# Stepwise mutation of a nanobody against acyl carrier protein

The target was an acyl carrier protein from Alphaproteobacteria.

Target sequence: MKPFFFEVVGAISQVLQLAEPPNWTEATRLEADLGMDSGLMLELIMQIEETIPRVVIDQATLSYDQFETVGSVCDFVCASQKQEAVA

Starting nanobody, numbered sequentially along the chain: QVQLVESGGGLVQAGGSLRLSCAASGFTSSLNMVAWYRQAPGKEREWVAAISWSRGSTRYADSVKGRFTISRDNAKNTVYLQMNSLKPEDTAVYYCNVFQFRRYGPNESYWGQGTQVTVSA

This is the structural model for those sequences.
Amino acid sequence: MKPFFFEVVGAISQVLQLAEPPNWTEATRLEADLGMDSGLMLELIMQIEETIPRVVIDQATLSYDQFETVGSVCDFVCASQKQEAVA
Amino acid sequence: QVQLVESGGGLVQAGGSLRLSCAASGFTSSLNMVAWYRQAPGKEREWVAAISWSRGSTRYADSVKGRFTISRDNAKNTVYLQMNSLKPEDTAVYYCNVFQFRRYGPNESYWGQGTQVTVSA
């Protein structure tokens, strides 16, 4: 399971205001399976930055490819947090 | 054709308040996300606050939480930044940014010309 999988699923669930725990996988597609549009994808970014420590997301690097699946969001979050302390 | 016009900057004493406006015109689709940035002399531009257009969710930099409030008027395509309890370190040029995250075509990022805020001791 990719890093941040549960955190990302939780963030998507909050953006979609779901009452039930989802059974999504890394292959679950945000737009095609979950109906997320660009506005909801930006809401997801805000939610991730609020709930996952030390994530800094640069708008200049955003592309739709990053939001294709739950797995791709996990990869994007991981890349956005790689500046954690080197100590 | 597309324009962002900031207004409301000025000179104010510490502890005072200002309200900035960012009026967006010429846009044919949702703004997606509107943010305020600031740049003080000799420093890099830094993010201050953002508001999403879909749900109106707001987010603030730690340095301004509790003092600044971002809001919007969807009918006027205008975003506001209410700045209270101003400090000399809030002195900067404040910029409005519209980011449009698009499924088709390139993402678009638009910047205003900036409005000066000066906070005297």

All structures and binding outcomes described here came from computation rather than experiment.

## 1. Positions 32 and 103

In the starting binder, Asn32 to Gln with Arg103 to Tyr reduced predicted binding. In CDR1, Gln32 stayed against target Leu42 and added a hydrogen bond to target Ser38, while binder Phe101 lost its backbone bond to that serine. In CDR3, Tyr103 still met target Tyr64 but, being uncharged, could not keep arginine's salt bridge to target Glu31, a plausible source of the decline.

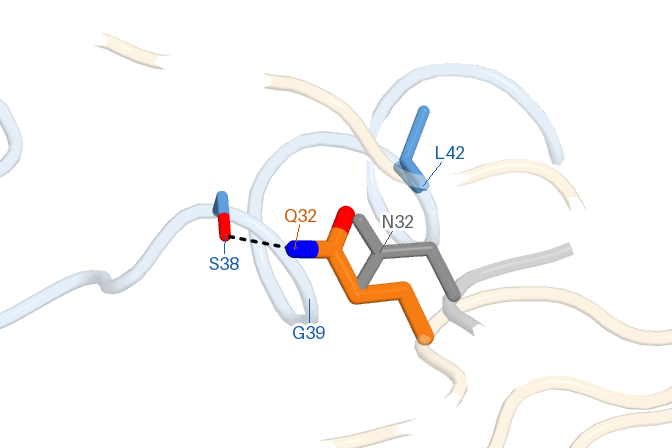
Asn32 to Gln, with the old side chain in gray, the new in orange, and target Ser38, Gly39 and Leu42 in blue. These views use one predicted model apiece and draw its polar contacts as dashes; the description keeps to bonds found in a majority of the models.

## 2. Positions 33, 99 and 103

Applied together, Met33 to Leu, Phe99 to Leu and Arg103 to Ile were predicted to be detrimental to binding. Met33 had rested on target Leu42 and Met46, Phe99 on target Leu42, Gln59 and Leu62, and Arg103 had paired with target Glu31. The variant could not be placed reliably, so its contacts were unknown.

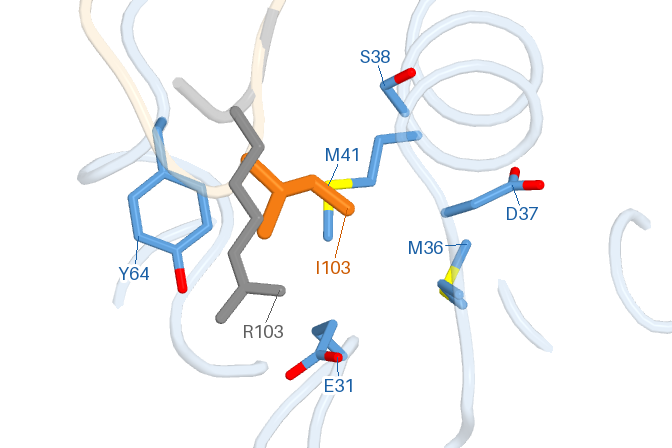
Arg103 to Ile near target Glu31 and Tyr64.

## 3. Position 32

Asn32 to Ser brought essentially no predicted change from the current lead, still the starting design. Serine only grazed target Leu42, against which asparagine had lain, suggesting that this contact contributed little. The mutation was not kept.

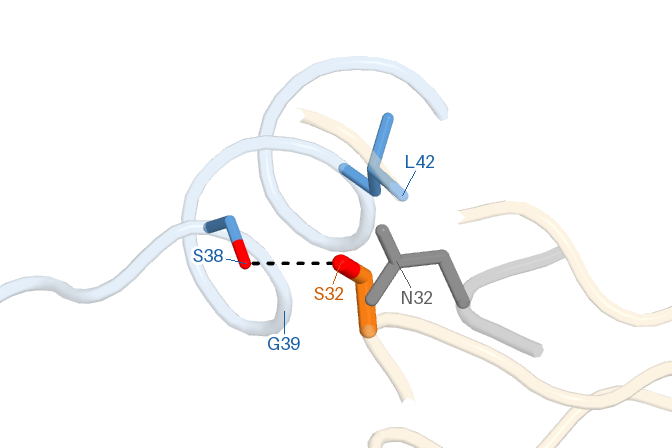
Asn32 to Ser beside target Ser38, Gly39 and Leu42.

## 4. Position 103

Given Arg103 to Trp, the variant was expected to fall far short of the current lead. No dependable complex emerged. Arginine had both lain against target Tyr64 and paired with target Glu31, so losing its charge, adding a rigid ring system, or both probably explained the drop.

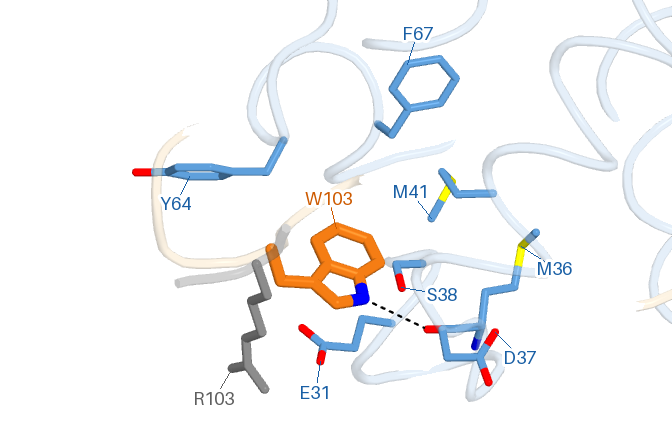
Arg103 to Trp near target Glu31, Tyr64 and Phe67.

## 5. Positions 32 and 99

Asn32 to Trp with Phe99 to Gln yielded a much looser predicted binder. Both original residues had touched target Leu42, and the variant had no trustworthy binding geometry. Crowding at position 32 or a polar amide facing the target's leucines could each have been responsible.

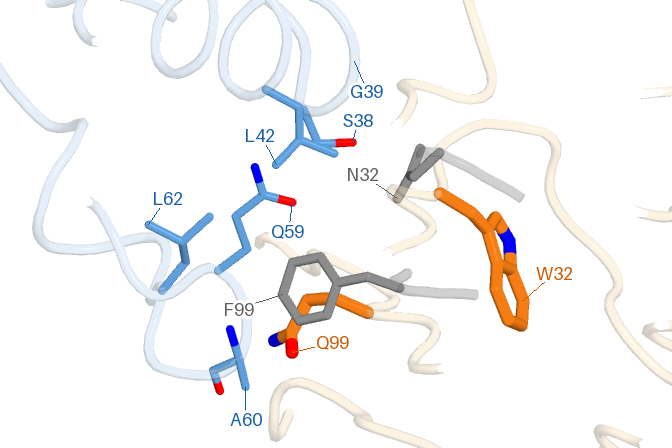
Phe99 to Gln and Asn32 to Trp around target Leu42, Gln59 and Leu62.

## 6. Positions 59, 99 and 101

For Arg59 to Tyr, Phe99 to Tyr and Phe101 to Trp, the prediction was far worse binding. Arg59 had lain along target Met46 and Glu50, while Phe101 had nestled among target Ser38, Met41, Leu42, Leu62, Ser63, Tyr64 and Phe67. Larger aromatics at 99 and 101 may not have fitted this largely hydrophobic site, but the complex was too uncertain to single out a cause.

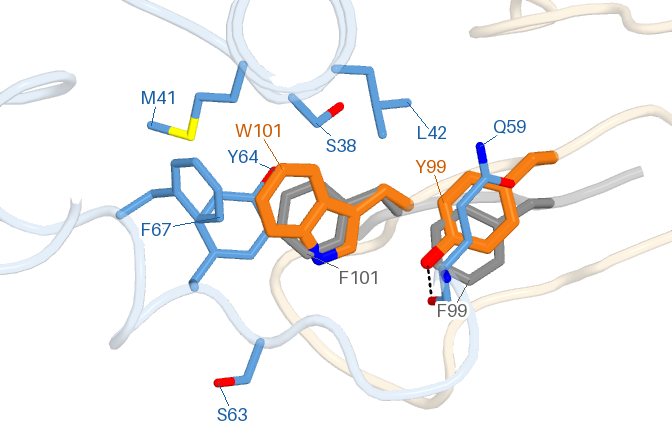
Phe101 to Trp and Phe99 to Tyr among target Met41, Leu42, Tyr64 and Phe67.

## 7. Position 52

In this binder, Ser52 to Ala boosted predicted binding and gave a new lead. This CDR2 residue exchanged a hydrogen bond to target Glu43 for simple packing, and binder Ser54 also lost its bond to that glutamate. In return, the backbone of binder Gly56 bonded to it, and binder Arg55 gained a hydrogen bond to target Gln17 and contact with target Leu40. Removing the hydroxyl apparently let the loop settle more favorably around the carboxylate.

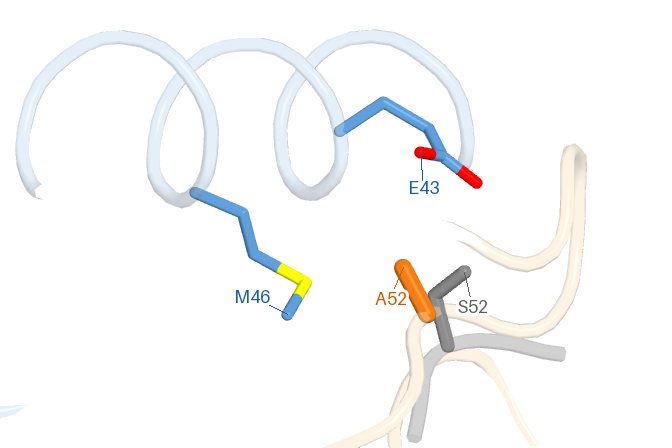
Ser52 to Ala beside target Glu43 and Met46.

## 8. Position 99

Applied to the current lead, Phe99 to Leu was predicted to be detrimental. Leucine kept contact with target Gln59 but lost target Leu42 and Leu62. Hydrophobicity alone seemed insufficient, with the breadth of the ring probably needed to span both leucines.

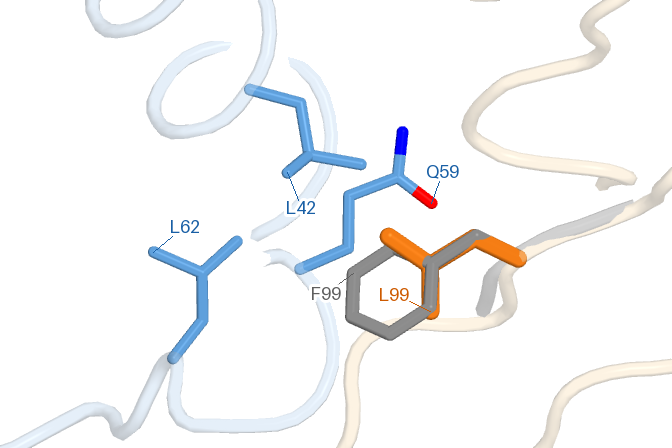
Phe99 to Leu facing target Leu42, Gln59 and Leu62.

## 9. Positions 51, 58 and 99

Ile51 to Phe, Thr58 to Ile and Phe99 to Leu marked a large predicted regression. Position 51 lost its faint contact with target Met46, position 58 remained marginal, and Leu99 reached target Leu42 and Gln59 but again missed Leu62. Backbone bonds from binder Gly56 to target Glu43 and binder Phe101 to target Ser38 disappeared, as did a salt bridge from binder Arg59 to target Glu49. The drop exceeded that in step 8, suggesting that the bulkier CDR2 residues disturbed their loop.

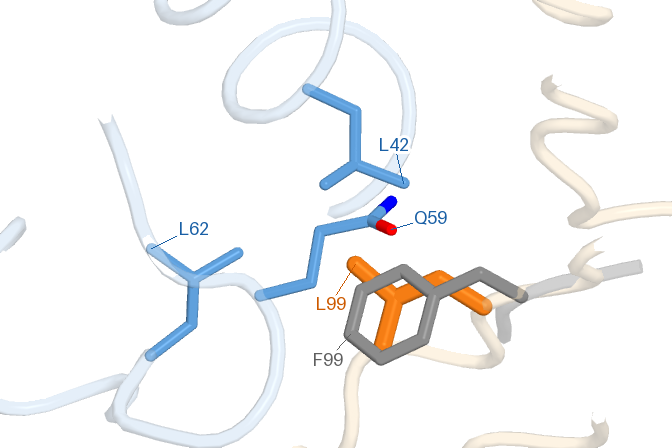
Phe99 to Leu with target Leu42, Gln59 and Leu62.

## 10. Position 99

With Phe99 to Val, binding was expected to fall well below that of the current lead. No reliable placement was found. Valine is shorter than leucine and branches near the backbone, so it presumably covered even less of target Leu42, Gln59 and Leu62.

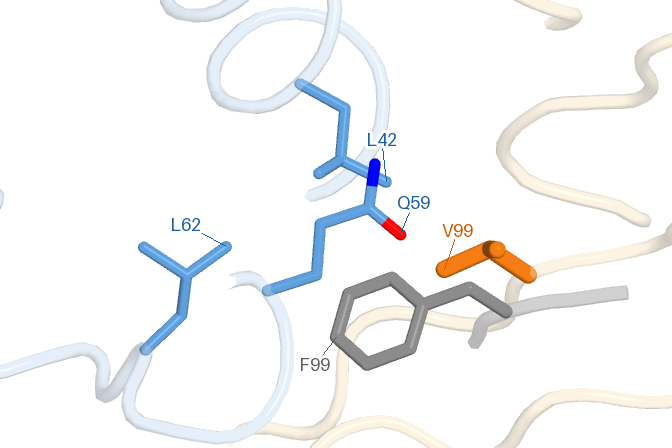
Phe99 to Val facing target Leu42, Gln59 and Leu62.

## 11. Positions 30 and 31

Ser30 to Asn with Leu31 to Gly yielded a tighter predicted binder, and both were carried forward. Neither original residue had engaged the target consistently. Asn30 now skimmed target Asp37 and Gly39, and Gly31 brushed target Ser38, Gly39 and Leu42, while binder Asn32 eased off that leucine. Such light contacts hardly explained the gain, although glycine's small size and flexibility may have let CDR1 approach more closely.

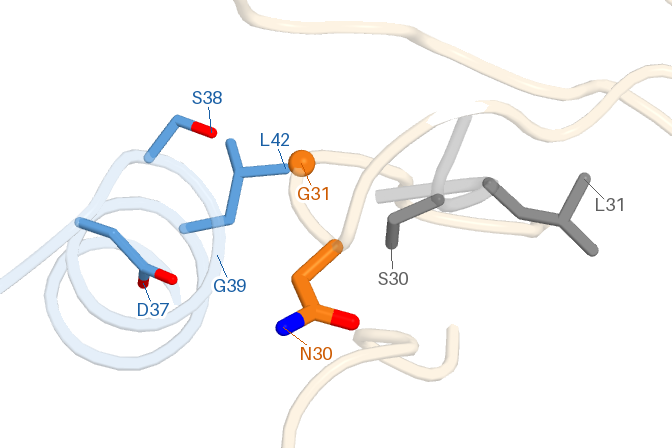
Leu31 to Gly and Ser30 to Asn near target Asp37, Ser38, Gly39 and Leu42, with the old binder superimposed on the new pose.

## 12. Positions 31, 32 and 51

The computed verdict on Gly31 to Glu, Asn32 to Gln and Ile51 to Val was worse binding. Glu31 pressed against target Ser38, positions 32 and 51 stayed peripheral, and binder Arg59 gained a hydrogen bond to the backbone of target Glu49. These contacts did not account for the decline, which might have reflected lost flexibility or added negative charge near an acidic target.

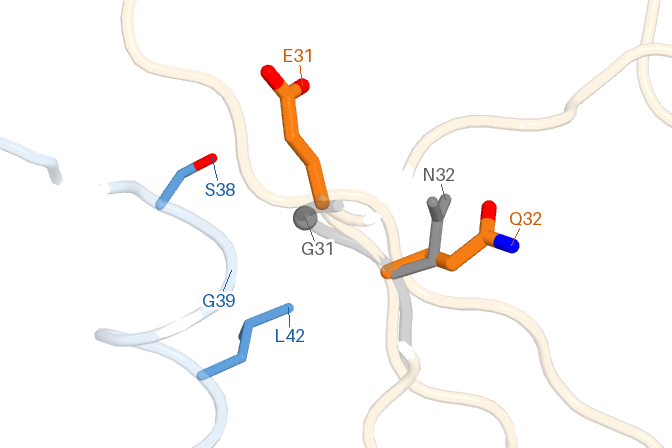
Gly31 to Glu and Asn32 to Gln beside target Ser38, Gly39 and Leu42.

## 13. Position 55

In this binder, Arg55 to Asn sharply reduced predicted binding. Arginine had hydrogen-bonded to target Gln17 and the backbone of target Val15, lain against target Leu40, and bonded to target Glu43 through its own backbone. Asparagine bonded only to the glutamate, and binder Ala52 and Ser54 lost their packing. Arginine's long reach therefore seemed to anchor the surrounding loop.

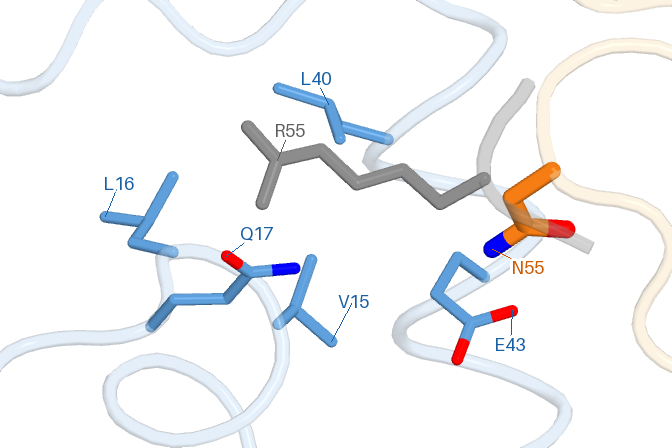
Arg55 to Asn among target Val15, Gln17, Leu40 and Glu43.

## 14. Positions 32, 33 and 102

Applied together, Asn32 to Ser, Met33 to Ile and Arg102 to His were predicted to be beneficial, and all entered the lead. Ile33 preserved methionine's contacts with target Leu42 and Met46, while positions 32 and 102 still only grazed target Leu42 and Tyr64, respectively. Binder Ala50 and Ala52 closed onto target Met46, and binder Arg59 onto target Glu50, although binder Phe101 lost its backbone bond to target Ser38. The more compact isoleucine may have allowed closer packing, but its contribution was not isolated.

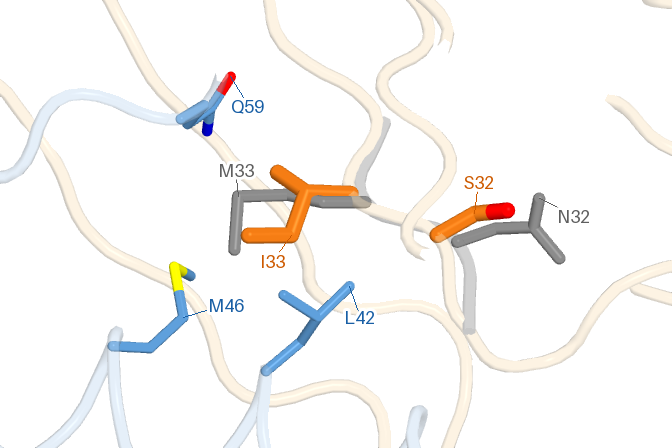
Met33 to Ile and Asn32 to Ser near target Leu42, Met46 and Gln59.

## 15. Position 30

Asn30 to Ser represented no appreciable predicted change, and the lead kept asparagine. Either residue merely brushed target Gly39, which suggested that Gly31 had supplied most of the gain in step 11.

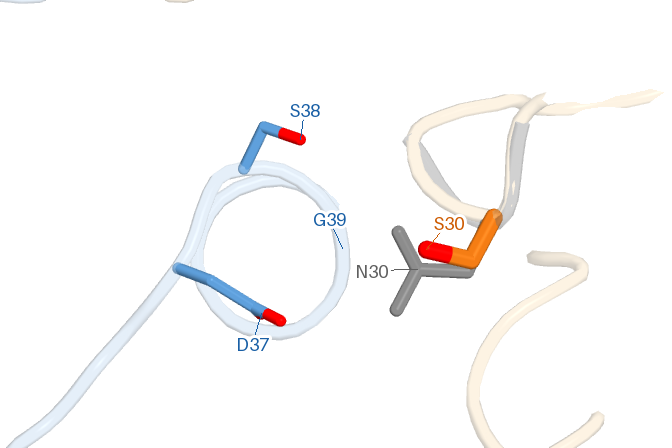
Asn30 to Ser beside target Asp37, Ser38 and Gly39.

## 16. Positions 31, 54 and 101

Given Gly31 to Leu, Ser54 to Asp and Phe101 to Leu, the variant was expected to trail the current lead by a wide margin. Leu101 retained phenylalanine's neighbors and regained the backbone bond to target Ser38, but Leu31 and Asp54 made no stable contact. Binder Arg55 and Gly56 lost their backbone bonds to target Glu43, and binder Ala50 left target Met46. Because Ser54 had rested on target Gly39 and Glu43, repulsion between carboxylates was one plausible cause.

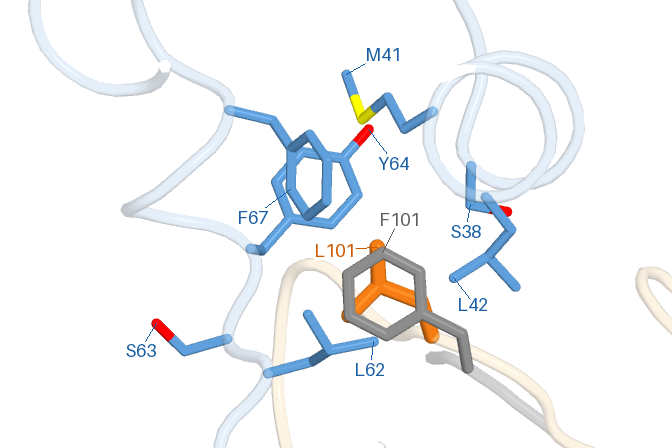
Phe101 to Leu among target Met41, Leu42, Leu62, Tyr64 and Phe67.

## 17. Positions 54 and 107

Ser54 to His with Asn107 to Gln produced a looser binder in the model. His54 kept target Gly39 but traded target Glu43 for Leu40, and binder Arg59 lost its packing against target Glu50. In CDR3, Asn107 had hydrogen-bonded to the backbone of target Gln59 and Leu62, whereas the longer glutamine only skimmed target Leu62 and Ser63. Either mutation could have carried the penalty.

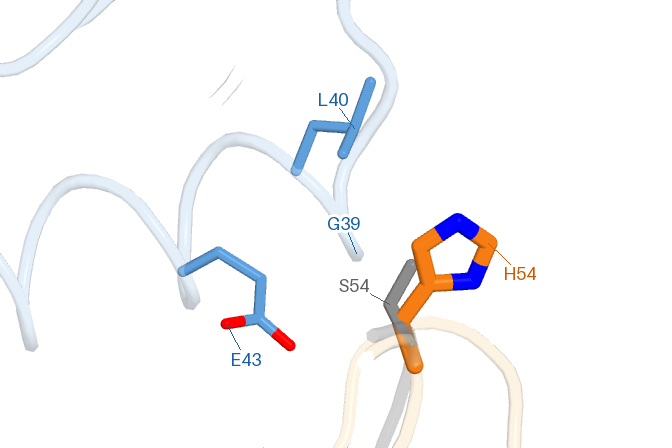
Ser54 to His beside target Gly39, Leu40 and Glu43.

## 18. Positions 31 and 32

For Gly31 to Leu with Ser32 to Phe, the computed result was far worse. Leu31 leaned on target Gly39, while Phe32, like serine, scarcely reached target Leu42. Binder Ser54 lost target Gly39 and Glu43, and binder Arg55 lost its bond to target Gln17, suggesting that bulk in CDR1 had displaced CDR2.

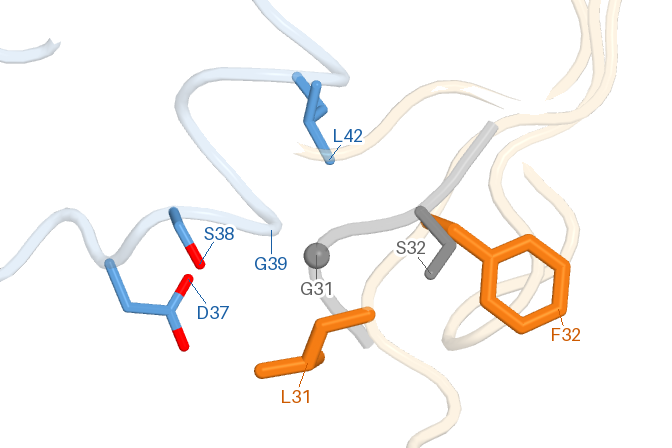
Gly31 to Leu and Ser32 to Phe near target Asp37, Ser38, Gly39 and Leu42.

## Final design and the target's preferences

The best design was the lead from step 14, carrying Ser30 to Asn, Leu31 to Gly, Asn32 to Ser, Met33 to Ile, Ser52 to Ala and Arg102 to His. It was predicted to bind far better than the starting nanobody, and its interface was modelled with confidence.

Final sequence: QVQLVESGGGLVQAGGSLRLSCAASGFTSNGSIVAWYRQAPGKEREWVAAIAWSRGSTRYADSVKGRFTISRDNAKNTVYLQMNSLKPEDTAVYYCNVFQFHRYGPNESYWGQGTQVTVSA

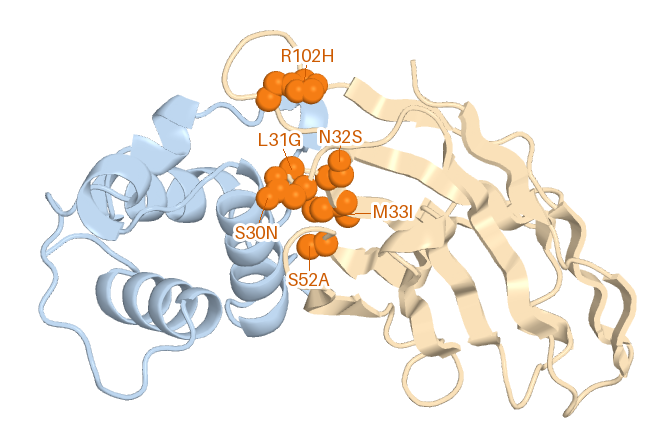
The final complex, with the target in pale blue, the binder in pale orange, and side chains that differ from the start as orange spheres.

The predictions favored a hydrophobic center, with binder Phe99 spanning target Leu42 and Leu62, and binder Ile33, Ala50 and Ala52 gathered around target Met46. Binder Phe101 occupied the site beside target Met41, Tyr64 and Phe67, although it was never varied alone.

Around this center, they favored arginine at binder position 55, reaching target Val15 and Gln17, and at 103, pairing with target Glu31. Small CDR2 residues (Ala52, Ser54, Gly56 and Ser57) cradled target Glu43, and glycine suited binder position 31. Binder Arg59 formed salt bridges with target Glu49 and Glu50, framework Lys65 also paired with the latter, and binder Asn107 bonded to the target backbone.

The clearest changes to avoid were shrinking Phe99, shortening Arg55 and replacing Arg103 with a bulky uncharged residue. Combined mutations also argued, less directly, against bulk at binder positions 31 and 32 and acidic residues at 31 and 54.